What Lipoprotein LppJ Asks of a Nanobody

The target is lipoprotein LppJ from Mycobacterium asiaticum. Every structure and binding outcome here is a computer prediction; none has been measured in a laboratory.

Target sequence: MGAIFVSVDRLHATPADALSRADNVSDEQSRAQAVGAAGRVVDVAGLRPTTAGYLLMSCGGHEDPPYQGAIHLTFALPTEQRADTYFQTVAAALRSDGWIEGLPPGGHAYGSTLSKDGVTVILYRHDDNPGLGVLRLYGECRNTNDHRNDATGWVDVTSQVGLGR
Starting nanobody, numbered sequentially: QVQLQESGGGLVQAGGSLRLSCAASGTTVSLNSTGWYRQAPGKEREFVATILFLGSTYYADSVKGRFTISRDNAKNTVYLQMNSLKPEDTAVYYCAVKDWLRPDGRYWGQGTQVTVSS

1. Problem: The starting nanobody is the first reference. In CDR2, its Phe53 packs on the target's Gly53, His72 and Trp154, and its Leu54 on the target's Gly53, Trp154 and Asp156. In CDR3, its Asp104 packs on the target's Gly106. What does p.Phe53Leu/p.Leu54Arg/p.Asp104Glu do? Solution: The design ranks worse, so the reference stays. The model finds no dependable placement for the new side chains. A likely factor is the charge that Arg54 brings to a spot where oily Leu54 met Trp154, but the three changes are not separated.

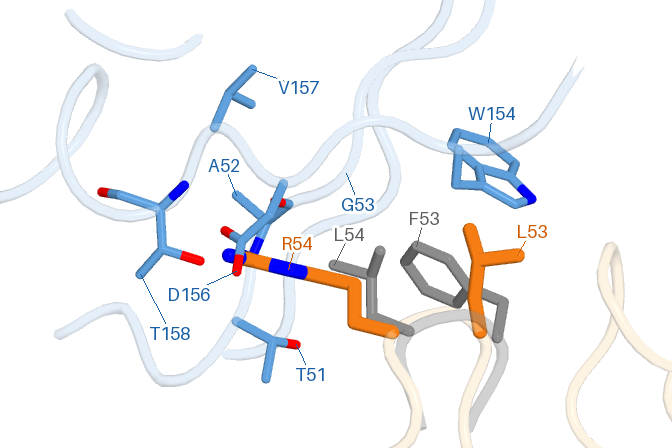
Close-up of p.Phe53Leu and p.Leu54Arg near target residues Gly53, Trp154 and Asp156, with the old side chains gray, the new ones orange, the target blue, and the variant laid onto the earlier pose. In every panel, a dashed line is a polar contact in that particular model; a bond that most other predictions lack is treated as absent in the text.

2. Problem: Binder Leu52, in CDR2, only grazes the target's Thr74 and His126, while Asp104 packs on Gly106. Can p.Leu52Phe/p.Asp104Asn make more of these two positions? Solution: This pair is predicted to impair binding, and the reference is kept. Neither new side chain settles into a trustworthy position, so the contacts do not explain the result.

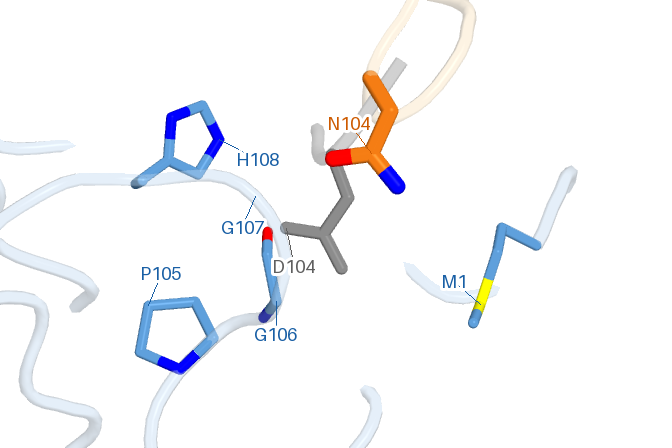
Close-up of p.Asp104Asn near target residues Pro105, Gly106, Gly107 and His108.

3. Problem: Trp100, in CDR3, packs on the target's Met57, His72, Arg136 and Trp154, and Phe53 still covers Gly53, His72 and Trp154. How does p.Phe53Leu/p.Trp100Phe compare? Solution: It ranks far better and becomes the new reference. Phe100 keeps all of Trp100's partners, adds packing on Ala70, Ile71 and Tyr138, and makes backbone hydrogen bonds to Arg136 and Tyr138. Leu53 keeps His72 and Trp154 but gives up Gly53. The smaller aromatic ring probably fits this pocket more closely, though the pair was tested together.

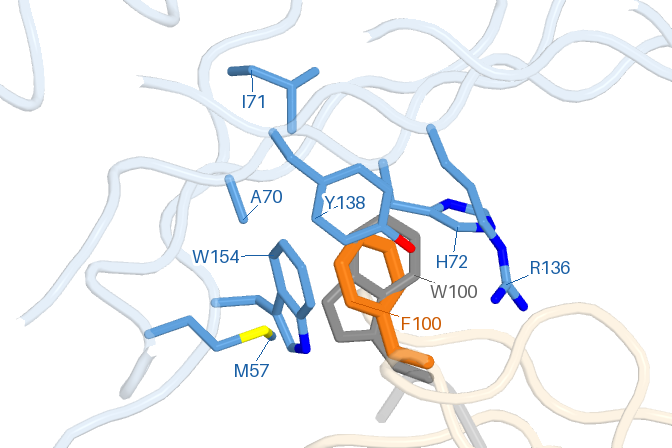
Close-up of p.Trp100Phe near target residues Met57, His72, Arg136, Tyr138 and Trp154.

4. Problem: Two small serines sit at the edge of the interface: Ser30 in CDR1 brushes the target's Trp154, and Ser56 in CDR2 brushes Thr51. Does p.Ser30Gly/p.Ser56Thr matter? Solution: The pair is expected to enhance affinity, and both changes carry forward. Gly30 and Thr56 touch the target as lightly as before. Elsewhere, the backbone of binder Asp99 gains a hydrogen bond to Arg136, which may contribute.

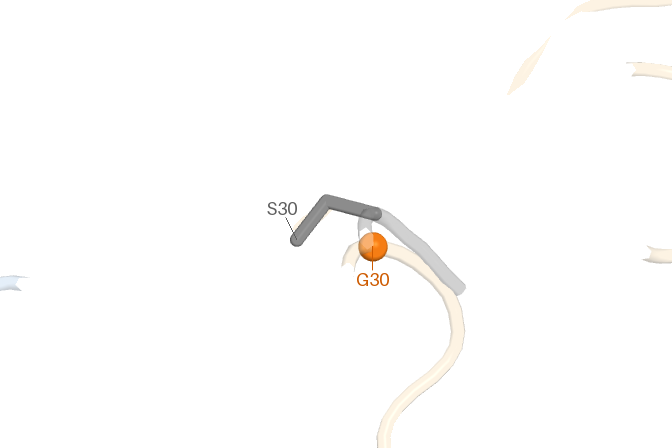
Close-up of p.Ser30Gly, with no target residue near enough to be drawn.

5. Problem: Binder Thr28 has no steady target contact. Pro103 makes a backbone hydrogen bond to His108 and packs on Ile122 and Arg136, and Arg106 forms a salt bridge with Asp127. What follows from p.Thr28Asp/p.Pro103Asn/p.Arg106Asp? Solution: The design ranks worse and is set aside. Asp28 and Asn103 hold no steady contact, and Asp106 now lies close to the target's Asp127. Repulsion between these like charges is a reasonable suspect. Leu31's packing on Leu55 and the Asp99 bond also disappear.

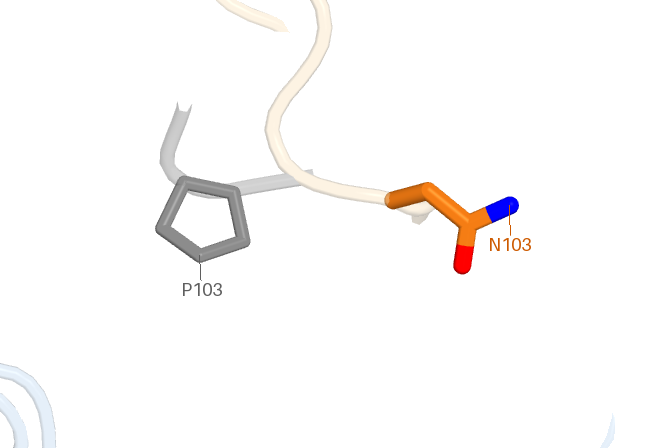
Close-up of p.Pro103Asn, with the old binder laid onto the new pose and no target residue near enough to be drawn.

6. Problem: Leu31, in CDR1, packs on the target's Leu55 and Gly153 and makes a backbone hydrogen bond to Trp154. Leu54 packs on Gly53, Trp154 and Asp156, and Asp104 on Gly106. Can these positions take acids, as in p.Leu31Glu/p.Leu54Glu/p.Asp104Glu? Solution: The set is predicted to be strongly damaging, and the reference stands. No reliable pose emerges. Negative charges probably suit this largely oily patch poorly, especially near Asp156.

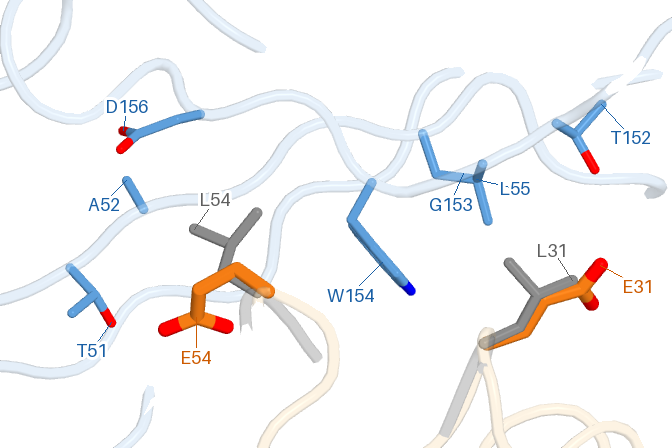
Close-up of p.Leu31Glu and p.Leu54Glu near target residues Leu55, Gly153, Trp154 and Asp156, with the variant laid onto the earlier pose.

7. Problem: Phe100 now packs on Met57, Ala70, Ile71, His72, Arg136, Tyr138 and Trp154, while Pro103 reaches His108, Ile122 and Arg136. What does p.Phe100Trp/p.Pro103Val change? Solution: Affinity is expected to fall sharply, and neither change is kept. Trp100 retains its backbone bonds but loses packing on Ala70, Ile71 and His72, and Val103 has no steady contact. The bulkier ring may fit less well, but Val103 could share the blame.

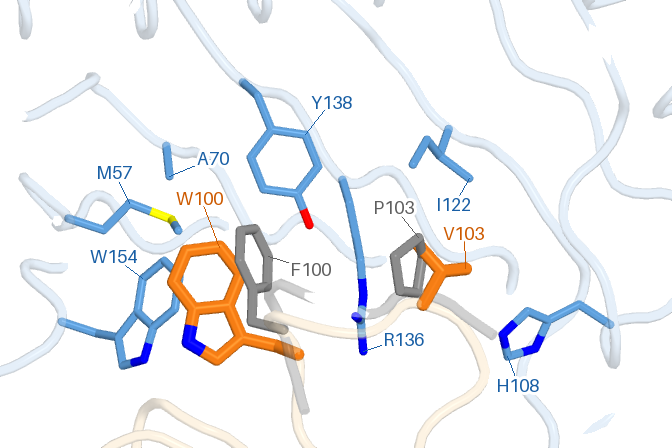
Close-up of p.Phe100Trp and p.Pro103Val near target residues Met57, His108, Ile122, Arg136 and Trp154.

8. Problem: How do two of the changes from design 5 fare with Arg106 left in place? This is p.Thr28Asp/p.Pro103Asn, replacing a residue without steady contact and one that touches His108, Ile122 and Arg136. Solution: The pair ranks far worse, and the reference holds. The pose shifts, and binder Asp104 gains a hydrogen bond to His108 and a salt bridge with Arg136. Meanwhile Asp99 loses its backbone bond, and Phe100 its packing on Met57 and Ala70. These mixed contacts do not clearly explain so large a drop.

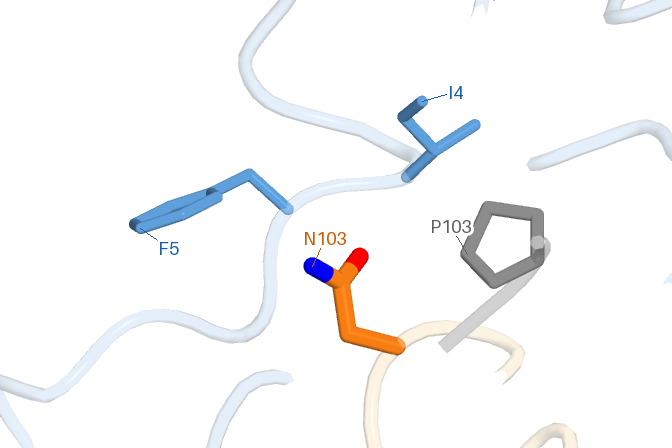
Close-up of p.Pro103Asn near target residues Ile4 and Phe5, with the old binder laid onto the new pose.

9. Problem: Thr56 only brushes the target's Thr51, while Phe100 sits amid its broad set of partners. Does p.Thr56Arg/p.Phe100Gln hold up? Solution: It is predicted to impair binding severely and is dropped. The model offers no dependable pose. Polar Gln100 cannot supply the aromatic packing of Phe100, a likely cause, though Arg56 is not ruled out.

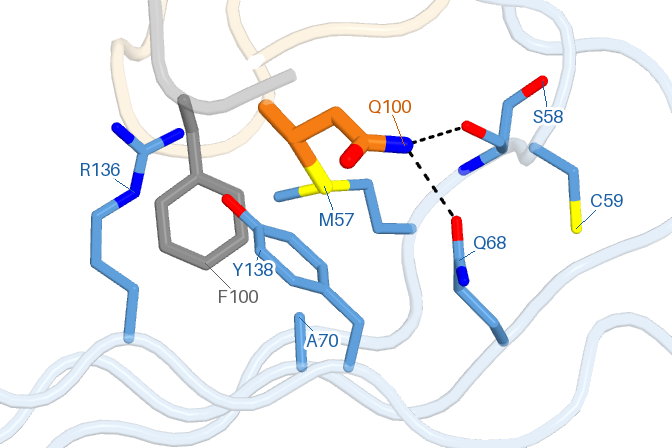
Close-up of p.Phe100Gln near target residues Met57, Ala70, Arg136 and Tyr138.

10. Problem: Leu53 packs on the target's His72 and Trp154, beside the area filled by Phe100. What happens with p.Leu53Thr/p.Phe100Trp? Solution: The design ranks far worse, leaving the reference unchanged. Thr53 keeps Trp154 but loses His72. Trp100 keeps Met57, His72 and its backbone bonds, yet no longer packs on Ala70, Ile71, Tyr138 or Trp154. Lost packing is the probable reason, shared between the two positions.

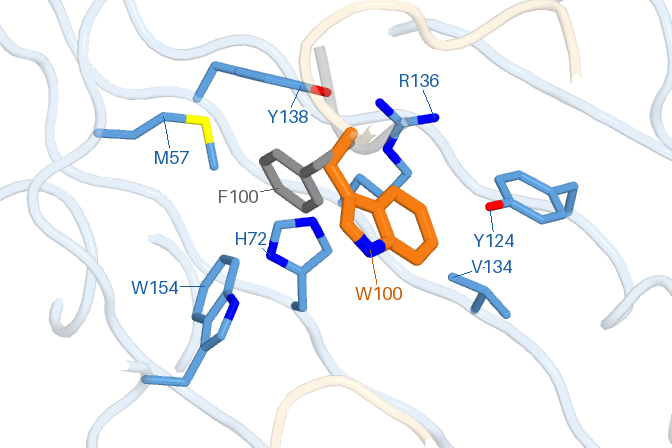
Close-up of p.Phe100Trp near target residues Met57, His72, Arg136, Tyr138 and Trp154.

11. Problem: Leu53 packs on His72 and Trp154, Pro103 touches His108, Ile122 and Arg136, and Gly105 has no steady contact. How does p.Leu53Pro/p.Pro103Asn/p.Gly105Lys compare? Solution: It ranks better and becomes the reference, with all three changes carried forward. Pro53 keeps both of Leu53's partners, while Asn103 and Lys105 make no steady contact. Asp104 gains a hydrogen bond to His108 and a salt bridge with Arg136, but the Asp99 bond and Phe100's packing on Met57 and Ala70 are lost. The opposite-charge pairing may help, yet design 8 had it too, so it cannot be the whole story.

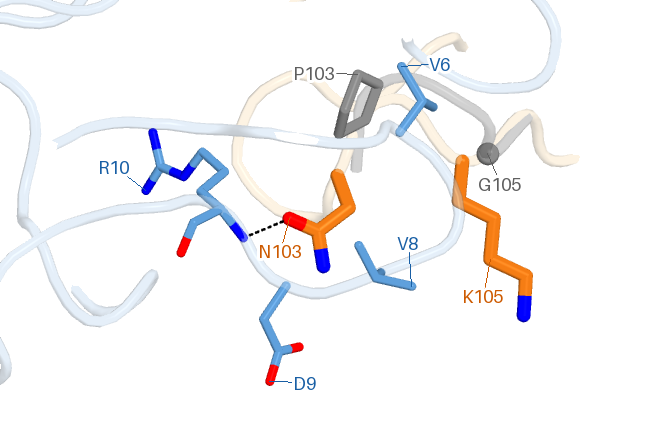
Close-up of p.Pro103Asn and p.Gly105Lys near target residues Val6, Val8, Asp9 and Arg10, with the old binder laid onto the new pose.

12. Problem: Tyr58, in CDR2, packs on the target's Leu132, and Asn103 touches nothing steadily. Is there room for p.Tyr58Trp/p.Asn103Ser? Solution: The pair is predicted to be highly damaging, and the reference remains. Trp58 actually spreads over Thr74, His126, Asn129 and Leu132, and Arg106 adds a salt bridge with Asp128. Leu31 loses Leu55, but the contacts as a whole do not account for the fall.

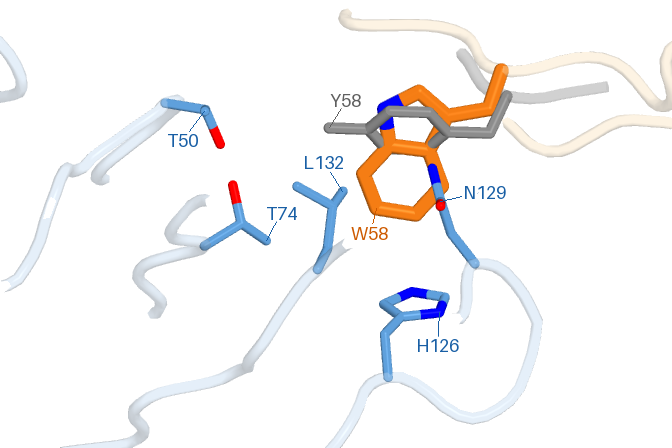
Close-up of p.Tyr58Trp near target residues Thr74, His126, Asn129 and Leu132.

13. Problem: Lys98, in CDR3, hydrogen-bonds to the target's His108 and forms a salt bridge with Asp127. Leu52 grazes Thr74 and His126, and Asn103 lacks steady contact. What does p.Leu52Tyr/p.Lys98Phe/p.Asn103Lys do? Solution: Predicted affinity drops greatly, and the changes are discarded. Tyr52 gains a hydrogen bond to His126 and Lys103 packs on Ile122, but Phe98 merely skims Asp127 and Asp128. Losing a positive charge beside these acids is a likely cost, within a pose that also shifts.

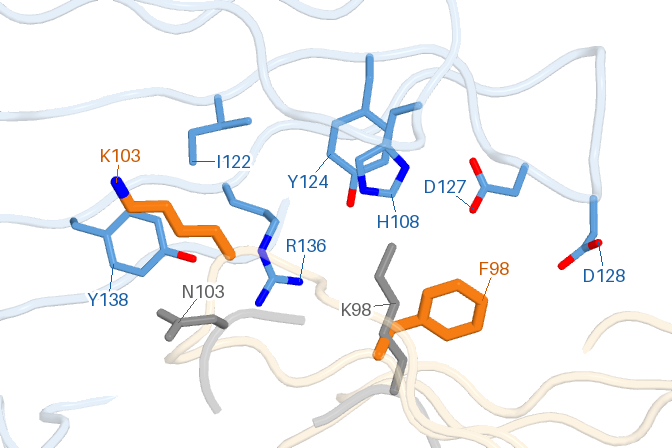
Close-up of p.Lys98Phe and p.Asn103Lys near target residues His108, Ile122, Asp127 and Asp128.

14. Problem: Leu31 packs on Leu55 and keeps its backbone bond to Trp154, while Phe100 packs on His72 and Arg136. Would p.Leu31Tyr/p.Phe100Thr serve as well? Solution: The pair ranks worse, so the reference stays. Tyr31's side chain bonds to the backbone of Thr152, but its packing on Leu55 is gone. Thr100 touches His72 and Trp154 instead. The pose shifts, and Lys98 loses its bond to His108. Thr100's lack of an aromatic ring may be part of the reason.

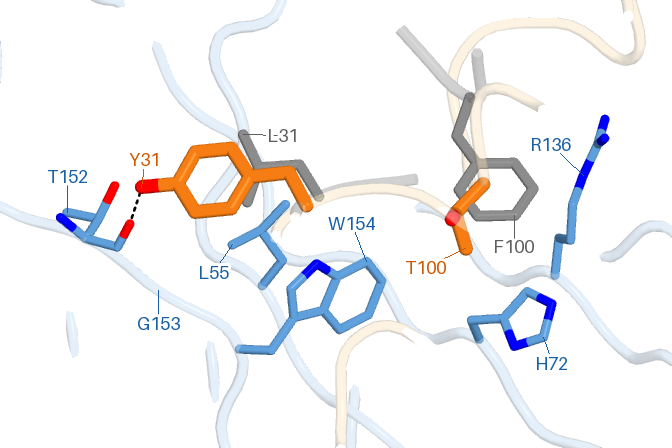
Close-up of p.Leu31Tyr and p.Phe100Thr near target residues Leu55, His72, Arg136, Thr152 and Trp154.

15. Problem: Thr50 lightly touches the target's His126 and Asp128, and Leu52 does the same with Thr74 and His126. Can p.Thr50Arg/p.Leu52His build on that? Solution: The design is expected to reduce affinity markedly, and nothing is carried forward. No confident placement appears for either residue, so the cause stays open; nearby Asp128 evidently does not make Arg50 a safe choice here.

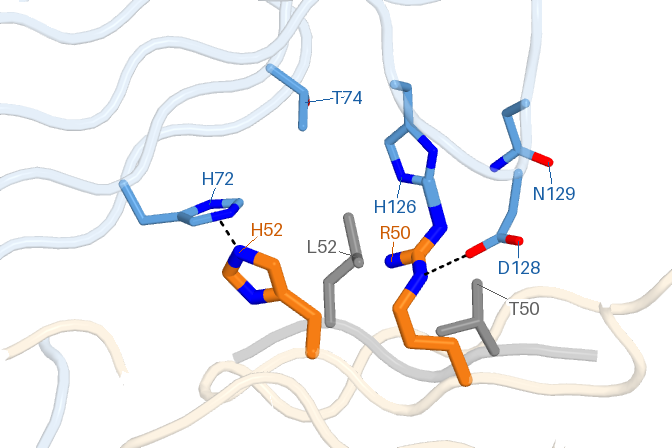
Close-up of p.Thr50Arg and p.Leu52His near target residues Thr74, His126, Asp128 and Asn129.

16. Problem: Gly30 brushes Trp154, and Asn103 still has no steady partner. Does p.Gly30Leu/p.Asn103Asp improve on them? Solution: It ranks far worse, and the reference is retained. Leu30 only skims Thr152 and Trp154, and Asp103 finds no steady contact. The pose shifts: Leu31 loses its backbone bond to Trp154, Pro53 loses His72 and Leu54 loses Ala52. Extra bulk at position 30 may disturb its neighbours.

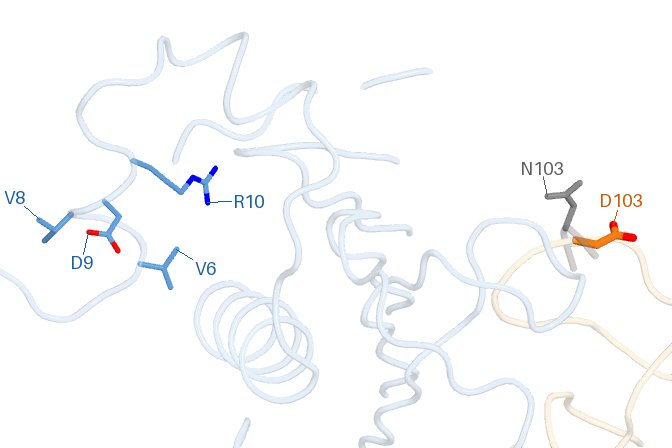
Close-up of p.Asn103Asp near target residues Val6, Val8, Asp9 and Arg10.

The best design overall is the one from design 11, predicted to bind far better than the starting nanobody. It carries p.Ser30Gly/p.Phe53Pro/p.Ser56Thr/p.Trp100Phe/p.Pro103Asn/p.Gly105Lys.

Final sequence: QVQLQESGGGLVQAGGSLRLSCAASGTTVGLNSTGWYRQAPGKEREFVATILPLGTTYYADSVKGRFTISRDNAKNTVYLQMNSLKPEDTAVYYCAVKDFLRNDKRYWGQGTQVTVSS

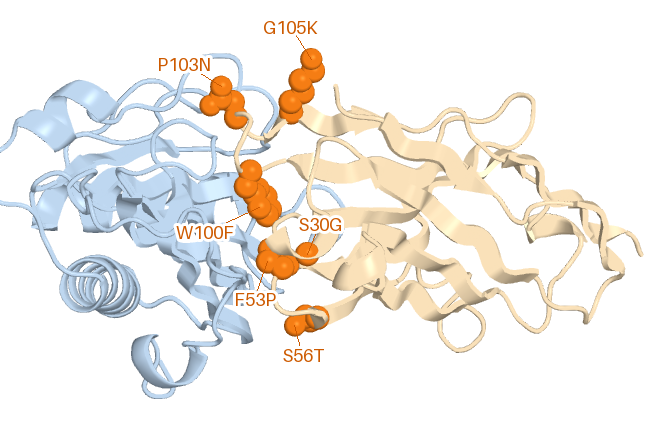
The whole final complex, with the target pale blue, the binder pale orange, and the side chains that differ from the start shown as orange spheres.

What this target wants from a binder

The predictions favor a compact aromatic, Phe, at position 100, against His72 and Arg136; Trp, Gln and Thr all fared worse there, each alongside another change. Position 53 suits a compact nonpolar residue, Leu or Pro, against His72 and Trp154. Leu31 and Leu54 are best left oily: Glu failed at both, as did Tyr31 and Arg54, always in combinations.

Near the target's Asp127, keep the positive charges of Lys98 and Arg106. Keep Asp104, which pairs with Arg136 in the final design; neither Glu nor Asn did well in its place.

Leave Tyr58 alone, since the wider contacts of Trp58 came with a much poorer ranking. Avoid bulk at position 30, and be wary of replacing Thr50 or Leu52. Asn103 is favored only alongside Pro53 and Lys105, so treat that trio as a set. Above all, more contacts did not always mean a better prediction.